Engineer: How does a small helical binder satisfy a site that mixes basic side chains and histidines with aromatic and aliphatic patches? The target is an HDIG domain-containing protein from a Candidatus Helarchaeota archaeon.

Target sequence: MKKAEALTLLEELGLPEHIIQHSIAVSEKAMEIAKQIQAAGHPIDLETVEIGALLHDIGRIKERGIPHAAAGGRILREHGLPEVIARIAETHSLNAFHPGSIEEKIVCYADKIIKGTQEMSVDDRFDIWMRRYGKSQLLISAKANVLKIEKELSELLTDG

Starting 64-residue minibinder: PPPKKFSPELKEWIEIFLDWIELDDLPDEPMTESEAKKFEKAKRLAMELDDEEVSELLAELNAQ

Structure prediction before any mutation:
């Protein structure tokens, strides 16, 4: 699938424009990270990263009571997308945070450092959530899970 | 050792809390009154968990 086809799918399914713009920003950041890791000597499926990031929030077309990561995985499989793409969507959210592949790790990390279309640190992103929803052990531990992925990716960038 | 088991209801409430804070980072429609009441209960339950309970609950949710 090409980038234009992925964007057309999002528009046809009715994903709001501001969420499409977020998905584009996440894809651009994920591709930047993926290319750096590949340049450091690690195999990366760049198409999977690009398309997986573009489509990662497709589950948001479902009503609020349906977890958007799991819904995204189901929607992508129903539209005939490869398993590697569907897995990126279903493993990216804080309530289903279990990326396995390097492509999955890159996309979920990029998503956590992009708020809307603005890049920020993992610390700043979680500070915003904690200020808005209260500081909890749940959010502290969710942040630790993201920081573990950040450390893993950072080590690949510095040790090719 | 095997992960600590939590009631399906508690896991669902925590899943709602974590999912909805990410959705509200980029809101597209305001919550209905019914949704807002549901979210406040999810938030209250999430705030009541200690660090050991959180660690085991997240491991269970992330292992699904």
């Amino acid at each position: 699938m090409k980038k234009a086809e992925a964007l057309t799918l999002l528009e046809e399914l009715g994903l709001p424009e501001h969420i499409i713009q977020h998905s584009i920003a996440v894809s651009e950041k994920a591709m930047e990270i993926a290319k750096q890791i590949q340049a450091a000597g690690h195999p990366i499926d760049l198409e999977t990263v690009e398309i997986g990031a573009l489509l990662h929030d497709i589950g948001r077309i479902k009503e609020r009571g349906i977890p958007h990561a799991a819904a995204g995985g189901r929607i992508l499989r129903e539209h005939g997308l490869p398993e590697v793409i569907a897995r990126i969507a279903e493993t990216h959210s804080l309530n289903a945070f279990h990326p396995g592949s390097i492509e999955e790790k890159i996309v979920c990390y990029a998503d956590k450092i992009i708020k809307g279309t603005q890049e920020m640190s993992v610390d700043d992103r979680f500070d915003i959530w904690m200020r808005r929803y209260g500081k909890s052990q749940l959010l502290i531990s969710a942040k630790a899970n993201v920081l573990k992925i950040e450390k893993e990716l950072s080590e690949l960038l510095t040790d090719g | 050792p095997p992960p600590k088991k939590f009631s399906p209801e508690l896991k669902e409430w925590i899943e709602i809390f974590l999912d909805w804070i990410e959705l509200d980072d980029l809101p597209d429609e305001p919550m209905t009154e019914s949704e807002a009441k549901k979210f406040e209960k999810a938030k209250r339950l999430a705030m009541e968990l200690d660090d050991e309970e959180v660690s085991e609950l997240l491991a269970e949710l992330n292992a699904q």

Analyst: It has to match both charge and shape. All structures and binding effects here are computed predictions, not measurements. Swaps are in the binder, and the partners they touch belong to the target. Each mutant is compared with the template, the best design so far.

Engineer: Take I14R and E22H in helix 1, with L26I and P27K in the following loop. Ile14 touches Leu138, Glu22 pairs with Lys112 and hydrogen-bonds to Leu94's backbone, and both loop residues meet His18. Is predicted binding raised, lowered or preserved?

Analyst: Lowered sharply. Arg14 reaches Asn95, and the loop keeps His18. His22 bonds to Asp111 but gives up the salt bridge and backbone bond, plausibly a poor trade.

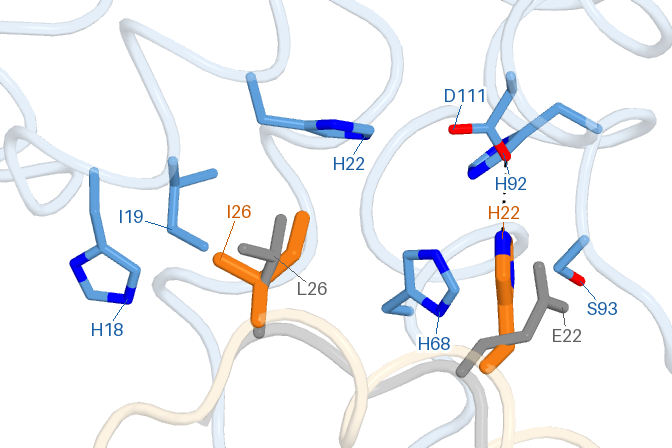
E22H and L26I near target His18, His68 and Asp111, with old side chains gray, new ones orange and target residues blue. The close-ups each come from a single predicted structure, whose polar contacts are dashed; the text counts only contacts that most of the models share.

Engineer: I21N, E35Q, F39Y and L58M span all three helices. Ile21 and Phe39 touch Tyr133, Glu35 pairs with Arg64, and Leu58 meets Leu138. Is binding lost?

Analyst: Yes, predicted binding declines steeply. The pose shifts, Asn21 bonds to Tyr133, Gln35 turns to Gly65, and Tyr39 and Met58 make little contact. Losing hydrophobic cover and a charge pair may both matter.

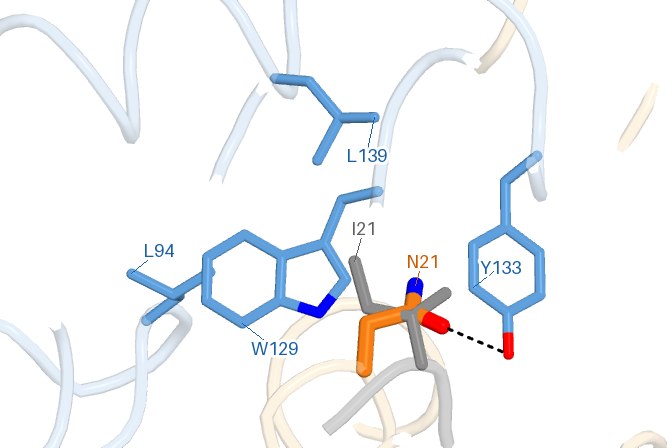
I21N beside target Trp129 and Tyr133.

Engineer: With E22N, L26Y and M31Y, Glu22 changes alongside loop residues Leu26, against His22 and Gly116, and Met31, against Arg64. Tighter, looser or the same?

Analyst: Much looser, as modelled. Both tyrosines keep those partners, and Tyr26 adds hydrogen bonds. Asn22 retains only Trp129, suggesting that a short, neutral amide cannot replace the carboxylate.

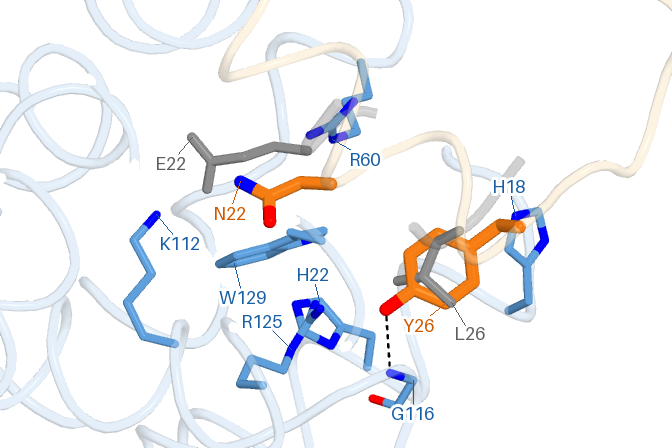
L26Y and E22N among target His22, Lys112, Gly116 and Trp129.

Engineer: What do E22V, P27F, E35A and L58Q do to binding? The old residues meet Lys112, His18, Arg64 and Leu138, respectively.

Analyst: They lower it greatly in the prediction. Phe27 lies against His18 and Ile19, and Gln58 bonds to Asn145, but that apparently cannot repay the salt bridges lost at binder positions 22 and 35.

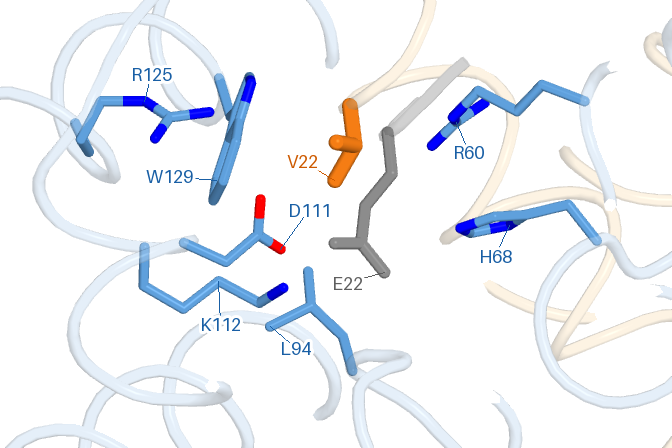
E22V near target Leu94, Lys112 and Trp129.

Engineer: Consider E15K, E22L, L23K and E35P. In helix 1, Glu15 grazes Asn95 and Leu23 rests on Arg60 and His68, while Glu22 and Glu35 form their salt bridges. Is binding lost?

Analyst: Yes, predicted binding falls far, and no reliable arrangement emerges. Removing acids and adding lysines probably suits this basic site badly, and proline may distort helix 2.

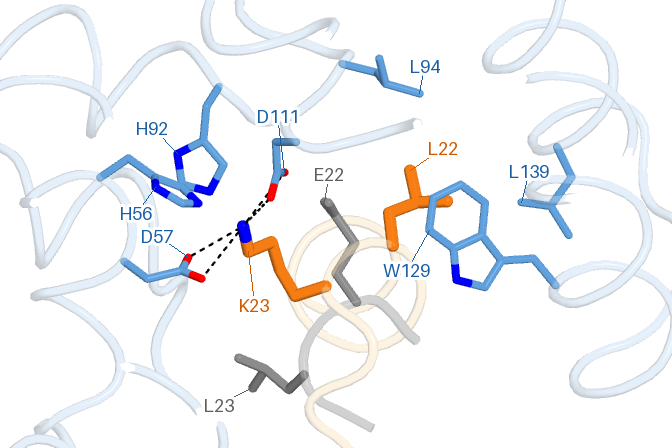
E22L and L23K with target Asp57, Leu94, Asp111 and Trp129.

Engineer: What is the verdict on D28I, V54S and N62A? Loop residue Asp28 skims Pro16 and Ile19. In helix 3, Val54 touches Gln137 and Leu138, and Asn62 bonds to Phe97 and His98.

Analyst: Tighter, by prediction, so this becomes the template. Ile28 settles against Pro16, Ile19 and Arg60, Ser54 bonds to Leu138's backbone, and Ala62 keeps His98. Covering a nonpolar patch and adding a hydrogen bond could both help.

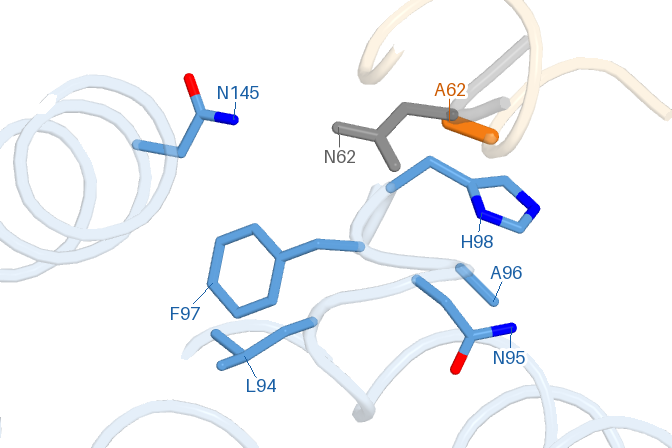
N62A beside target Phe97 and His98.

Engineer: Now L18V, M47Y, S54M and A62W. Leu18 in helix 1 touches Leu94, Asn95 and Leu138, Met47 in helix 2 lies along Gly134 to Ser136, and Ser54 and Ala62 hold Leu138 and His98. Does binding rise, fall or hold?

Analyst: It is predicted to fall heavily. Val18 keeps its partners, Tyr47 moves to Tyr133, Met54 loses the backbone bond, and Trp62 reaches Phe97 and Ser141. The added bulk may fit poorly.

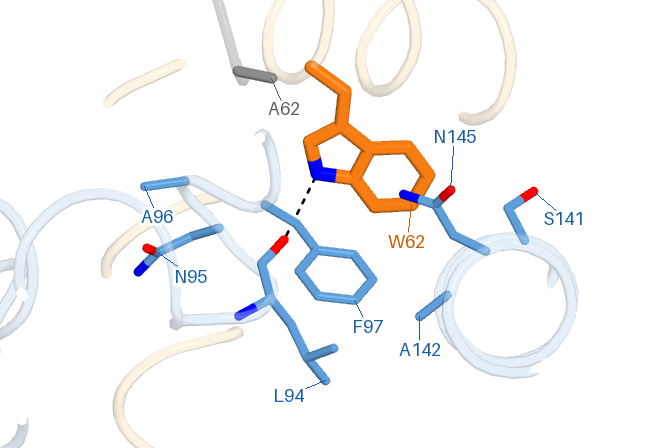
A62W near target Leu94, Phe97 and Ser141.

Engineer: Is binding lost with E29G, K43Q, L45I and L57I? Loop residue Glu29 grazes Arg64, Lys43 in helix 2 touches Tyr133, and neither helical leucine has a steady partner.

Analyst: No, predicted binding is gained, and this mutant becomes the template. Gln43 bonds to Tyr133's backbone, Ile57 brushes Leu138, and binder Asp24 switches from Arg132 to Arg64. The new bond or a more flexible loop might be responsible, but neither is isolated.

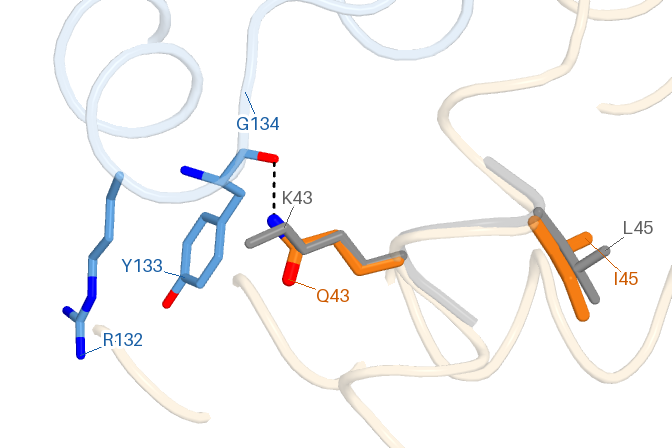
K43Q and L45I with target Arg132, Tyr133 and Gly134.

Engineer: Take L18F, D24G, G29A and D51N. Leu18 sits against Leu94 and Leu138, Asp24 pairs with Arg64, and Gly29 and helix 3's Asp51 make only glancing contact. Tighter, looser or unchanged?

Analyst: Far looser in the prediction, with no dependable placement. Phenylalanine might crowd its niche, while glycine removes a charge and could weaken helix 1.

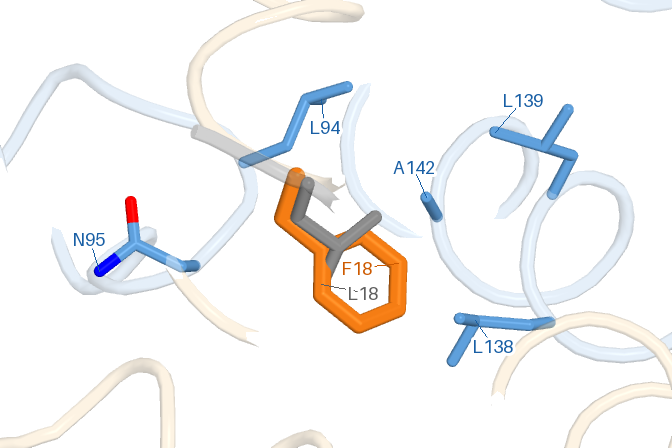
L18F laid onto the template's pose, near target Leu94, Asn95 and Leu138.

Engineer: How do E15Q, L23A, S54A and L61I affect binding? Glu15 meets Pro67 and Asn95, Leu23 covers Arg60 and His68, Ser54 bonds to Leu138, and helix 3's Leu61 skims Asn95.

Analyst: They lower predicted binding. Gln15 still bonds to Asn95 and Ile61 stays peripheral, but Ala23 hardly reaches Arg60 and Ala54 lacks the bonding hydroxyl. Either truncation could account for it.

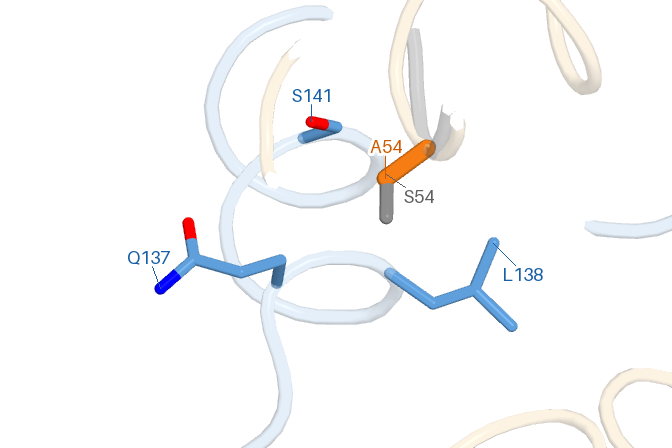
S54A beside target Gln137, Leu138 and Ser141.

Engineer: Do E15D, D24E and L26A cost binding? The acids engage Asn95 and Arg64, and Leu26 touches His18, Ile19, His22 and Arg60.

Analyst: No, predicted binding is roughly preserved, and the template stays. Both acids keep those partners, and Ala26 bonds through its backbone to His18 and Arg60. A large side chain there seems dispensable in this combination.

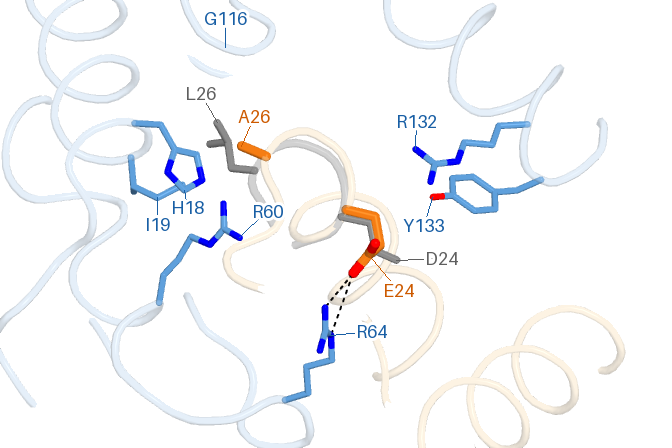
L26A and D24E near target His18, Arg60 and Arg64.

Engineer: Your verdict on E22Y, M31Q and S55Q? Glu22 sits among His68, Leu94, Lys112 and Trp129, Met31 touches Arg64, and helix 3's Ser55 grazes Ser141.

Analyst: Much looser, as computed, with no trustworthy pose. Tyrosine is uncharged and may be too large for the glutamate's pocket.

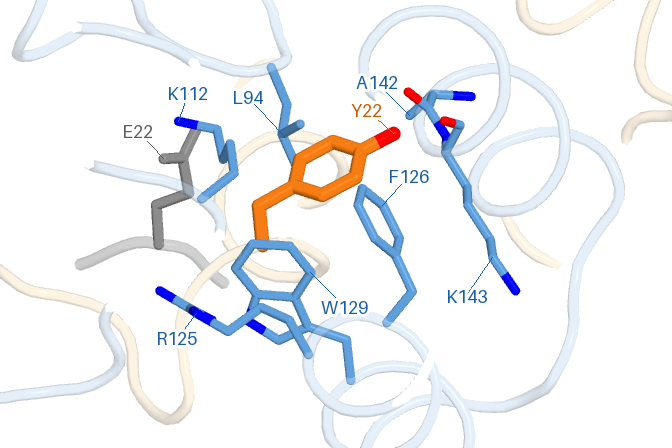
E22Y laid onto the template's pose, near target Leu94, Lys112 and Trp129.

Engineer: Consider F17L, L18V, L49E and A62S. Phe17 in helix 1 spans Tyr133, Leu138 and Leu139, Leu18 meets Leu94, loop residue Leu49 skims Leu138, and Ala62 holds His98. Is binding raised, lowered or preserved?

Analyst: Lowered greatly, by prediction. Leu17 retains only Leu138, Val18 keeps its partners, Glu49 has no steady contact, and Ser62 touches only lightly. A thinner hydrophobic cluster is a likely cause.

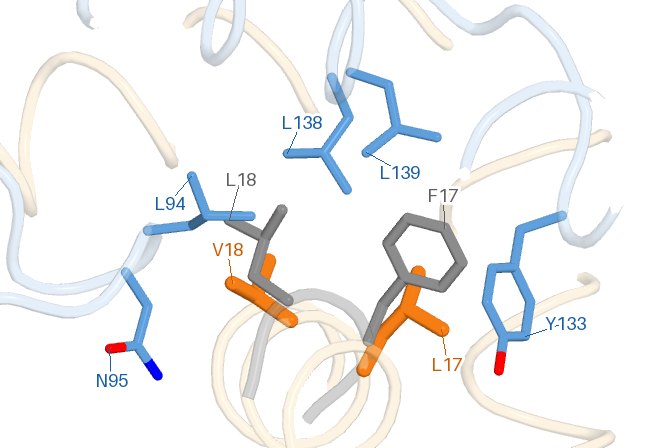
L18V and F17L among target Leu94, Tyr133, Leu138 and Leu139.

Engineer: W20Y, I21F and D25Q all sit in helix 1. Trp20 lies against Arg64, Ile21 against Trp129 and Tyr133, and Asp25 pairs with Lys115 and Arg125. Is binding lost?

Analyst: Yes, modelled binding drops sharply. Phe21 adds Leu139, but Tyr20 only brushes Arg64, and Gln25 touches Lys115 without salt bridges. Extra nonpolar contact apparently cannot offset those losses.

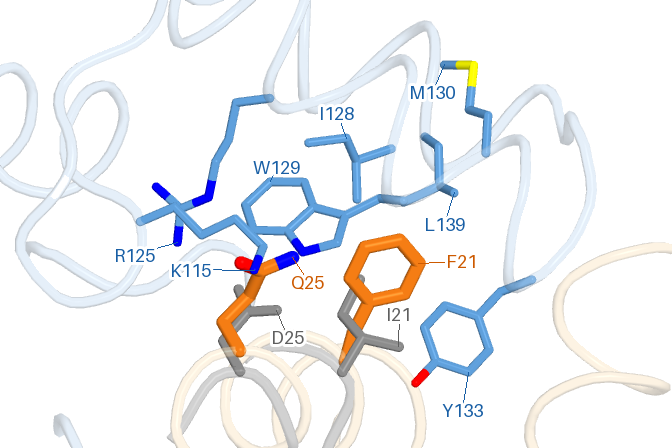
D25Q and I21F near target Lys115, Arg125, Trp129 and Tyr133.

Engineer: Tighter, looser or the same with E22S, L49A and L58W? Glu22 pairs with Lys112, Leu49 is marginal, and Leu58 touches Leu138, Ser141 and Ala142.

Analyst: Predicted to be far looser. Ser22 bonds only to Arg60, Ala49 has no steady partner, and Trp58 keeps just Leu138. Vacating the glutamate's pocket probably contributes.

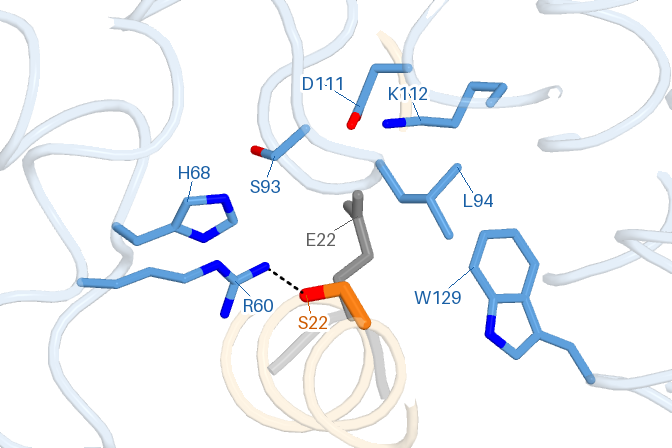
E22S with target Arg60, Leu94 and Lys112.

Engineer: Which way do M47T, S55Y and L61S move binding? Met47 follows Gly134 to Ser136, while Ser55 and Leu61 graze Ser141 and Asn95.

Analyst: Steeply down, in the prediction. Thr47 reaches only Ser136, and the others remain peripheral. Methionine's reach may matter, as may binder Asp24 returning from Arg64 to Arg132, but the contacts do not fully explain so large a drop.

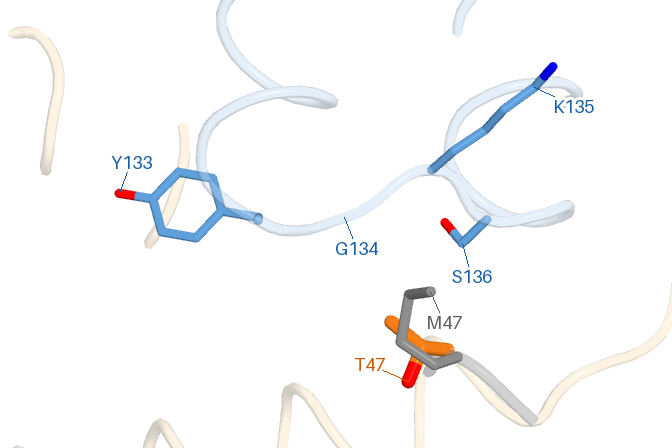
M47T beside target Gly134, Lys135 and Ser136.

Engineer: Is binding lost with F17L, D19P and E35A? Phe17 covers the Leu138 patch, Asp19 hydrogen-bonds to His68's side chain and backbone, and Glu35 pairs with Arg64.

Analyst: Yes, predicted binding declines severely, leaving no credible docking. Proline removes the bonding carboxylate and probably disrupts helix 1, though the other swaps may contribute.

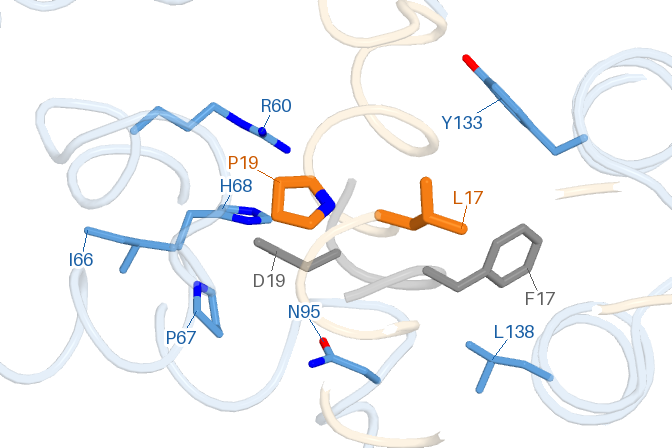
D19P and F17L near target Pro67, His68, Tyr133 and Leu138.

Engineer: Which design comes out best overall?

Analyst: The one carrying D28I, V54S and N62A plus E29G, K43Q, L45I and L57I. It is predicted to bind far better than the start, with a confidently modelled interface.

Final sequence: PPPKKFSPELKEWIEIFLDWIELDDLPIGPMTESEAKKFEKAQRIAMELDDEESSEILAELAAQ

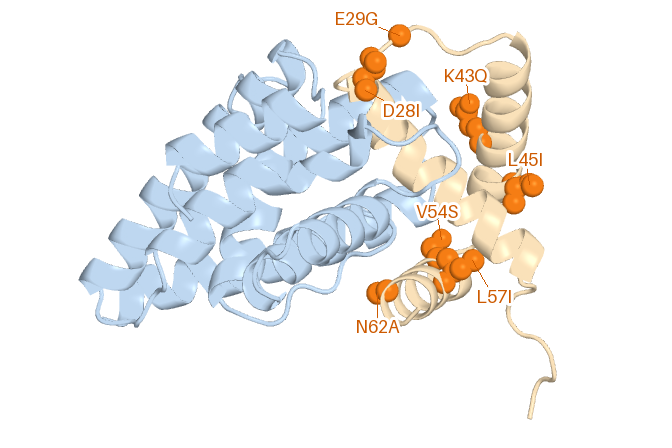
The whole final complex, target pale blue and binder pale orange, with side chains that differ from the start as orange spheres.

Engineer: What does this target want from a binder?

Analyst: The predictions favor an intact helix 1 presenting acids: Glu22 to target Lys112, Asp25 to Lys115 and Arg125, Asp19 to His68, and either acid at position 24 to Arg64, which binder Trp20 and Glu35 also engage. Hydrophobic binder residues Phe17, Leu18, Ile21 and Leu58 cover the surface around target Leu94, Trp129, Tyr133 and Leu138, while binder Leu23 covers Arg60 and His68.

Around that core, they favor nonpolar Ile28, long Met47, and Gln43 and Ser54 bonding to the target's backbone. They disfavor replacing binder Glu22, neutralizing the other salt-bridging acids, putting proline in helices and adding bulk along helix 3. Because the swaps always come in groups, each single-position preference remains an inference.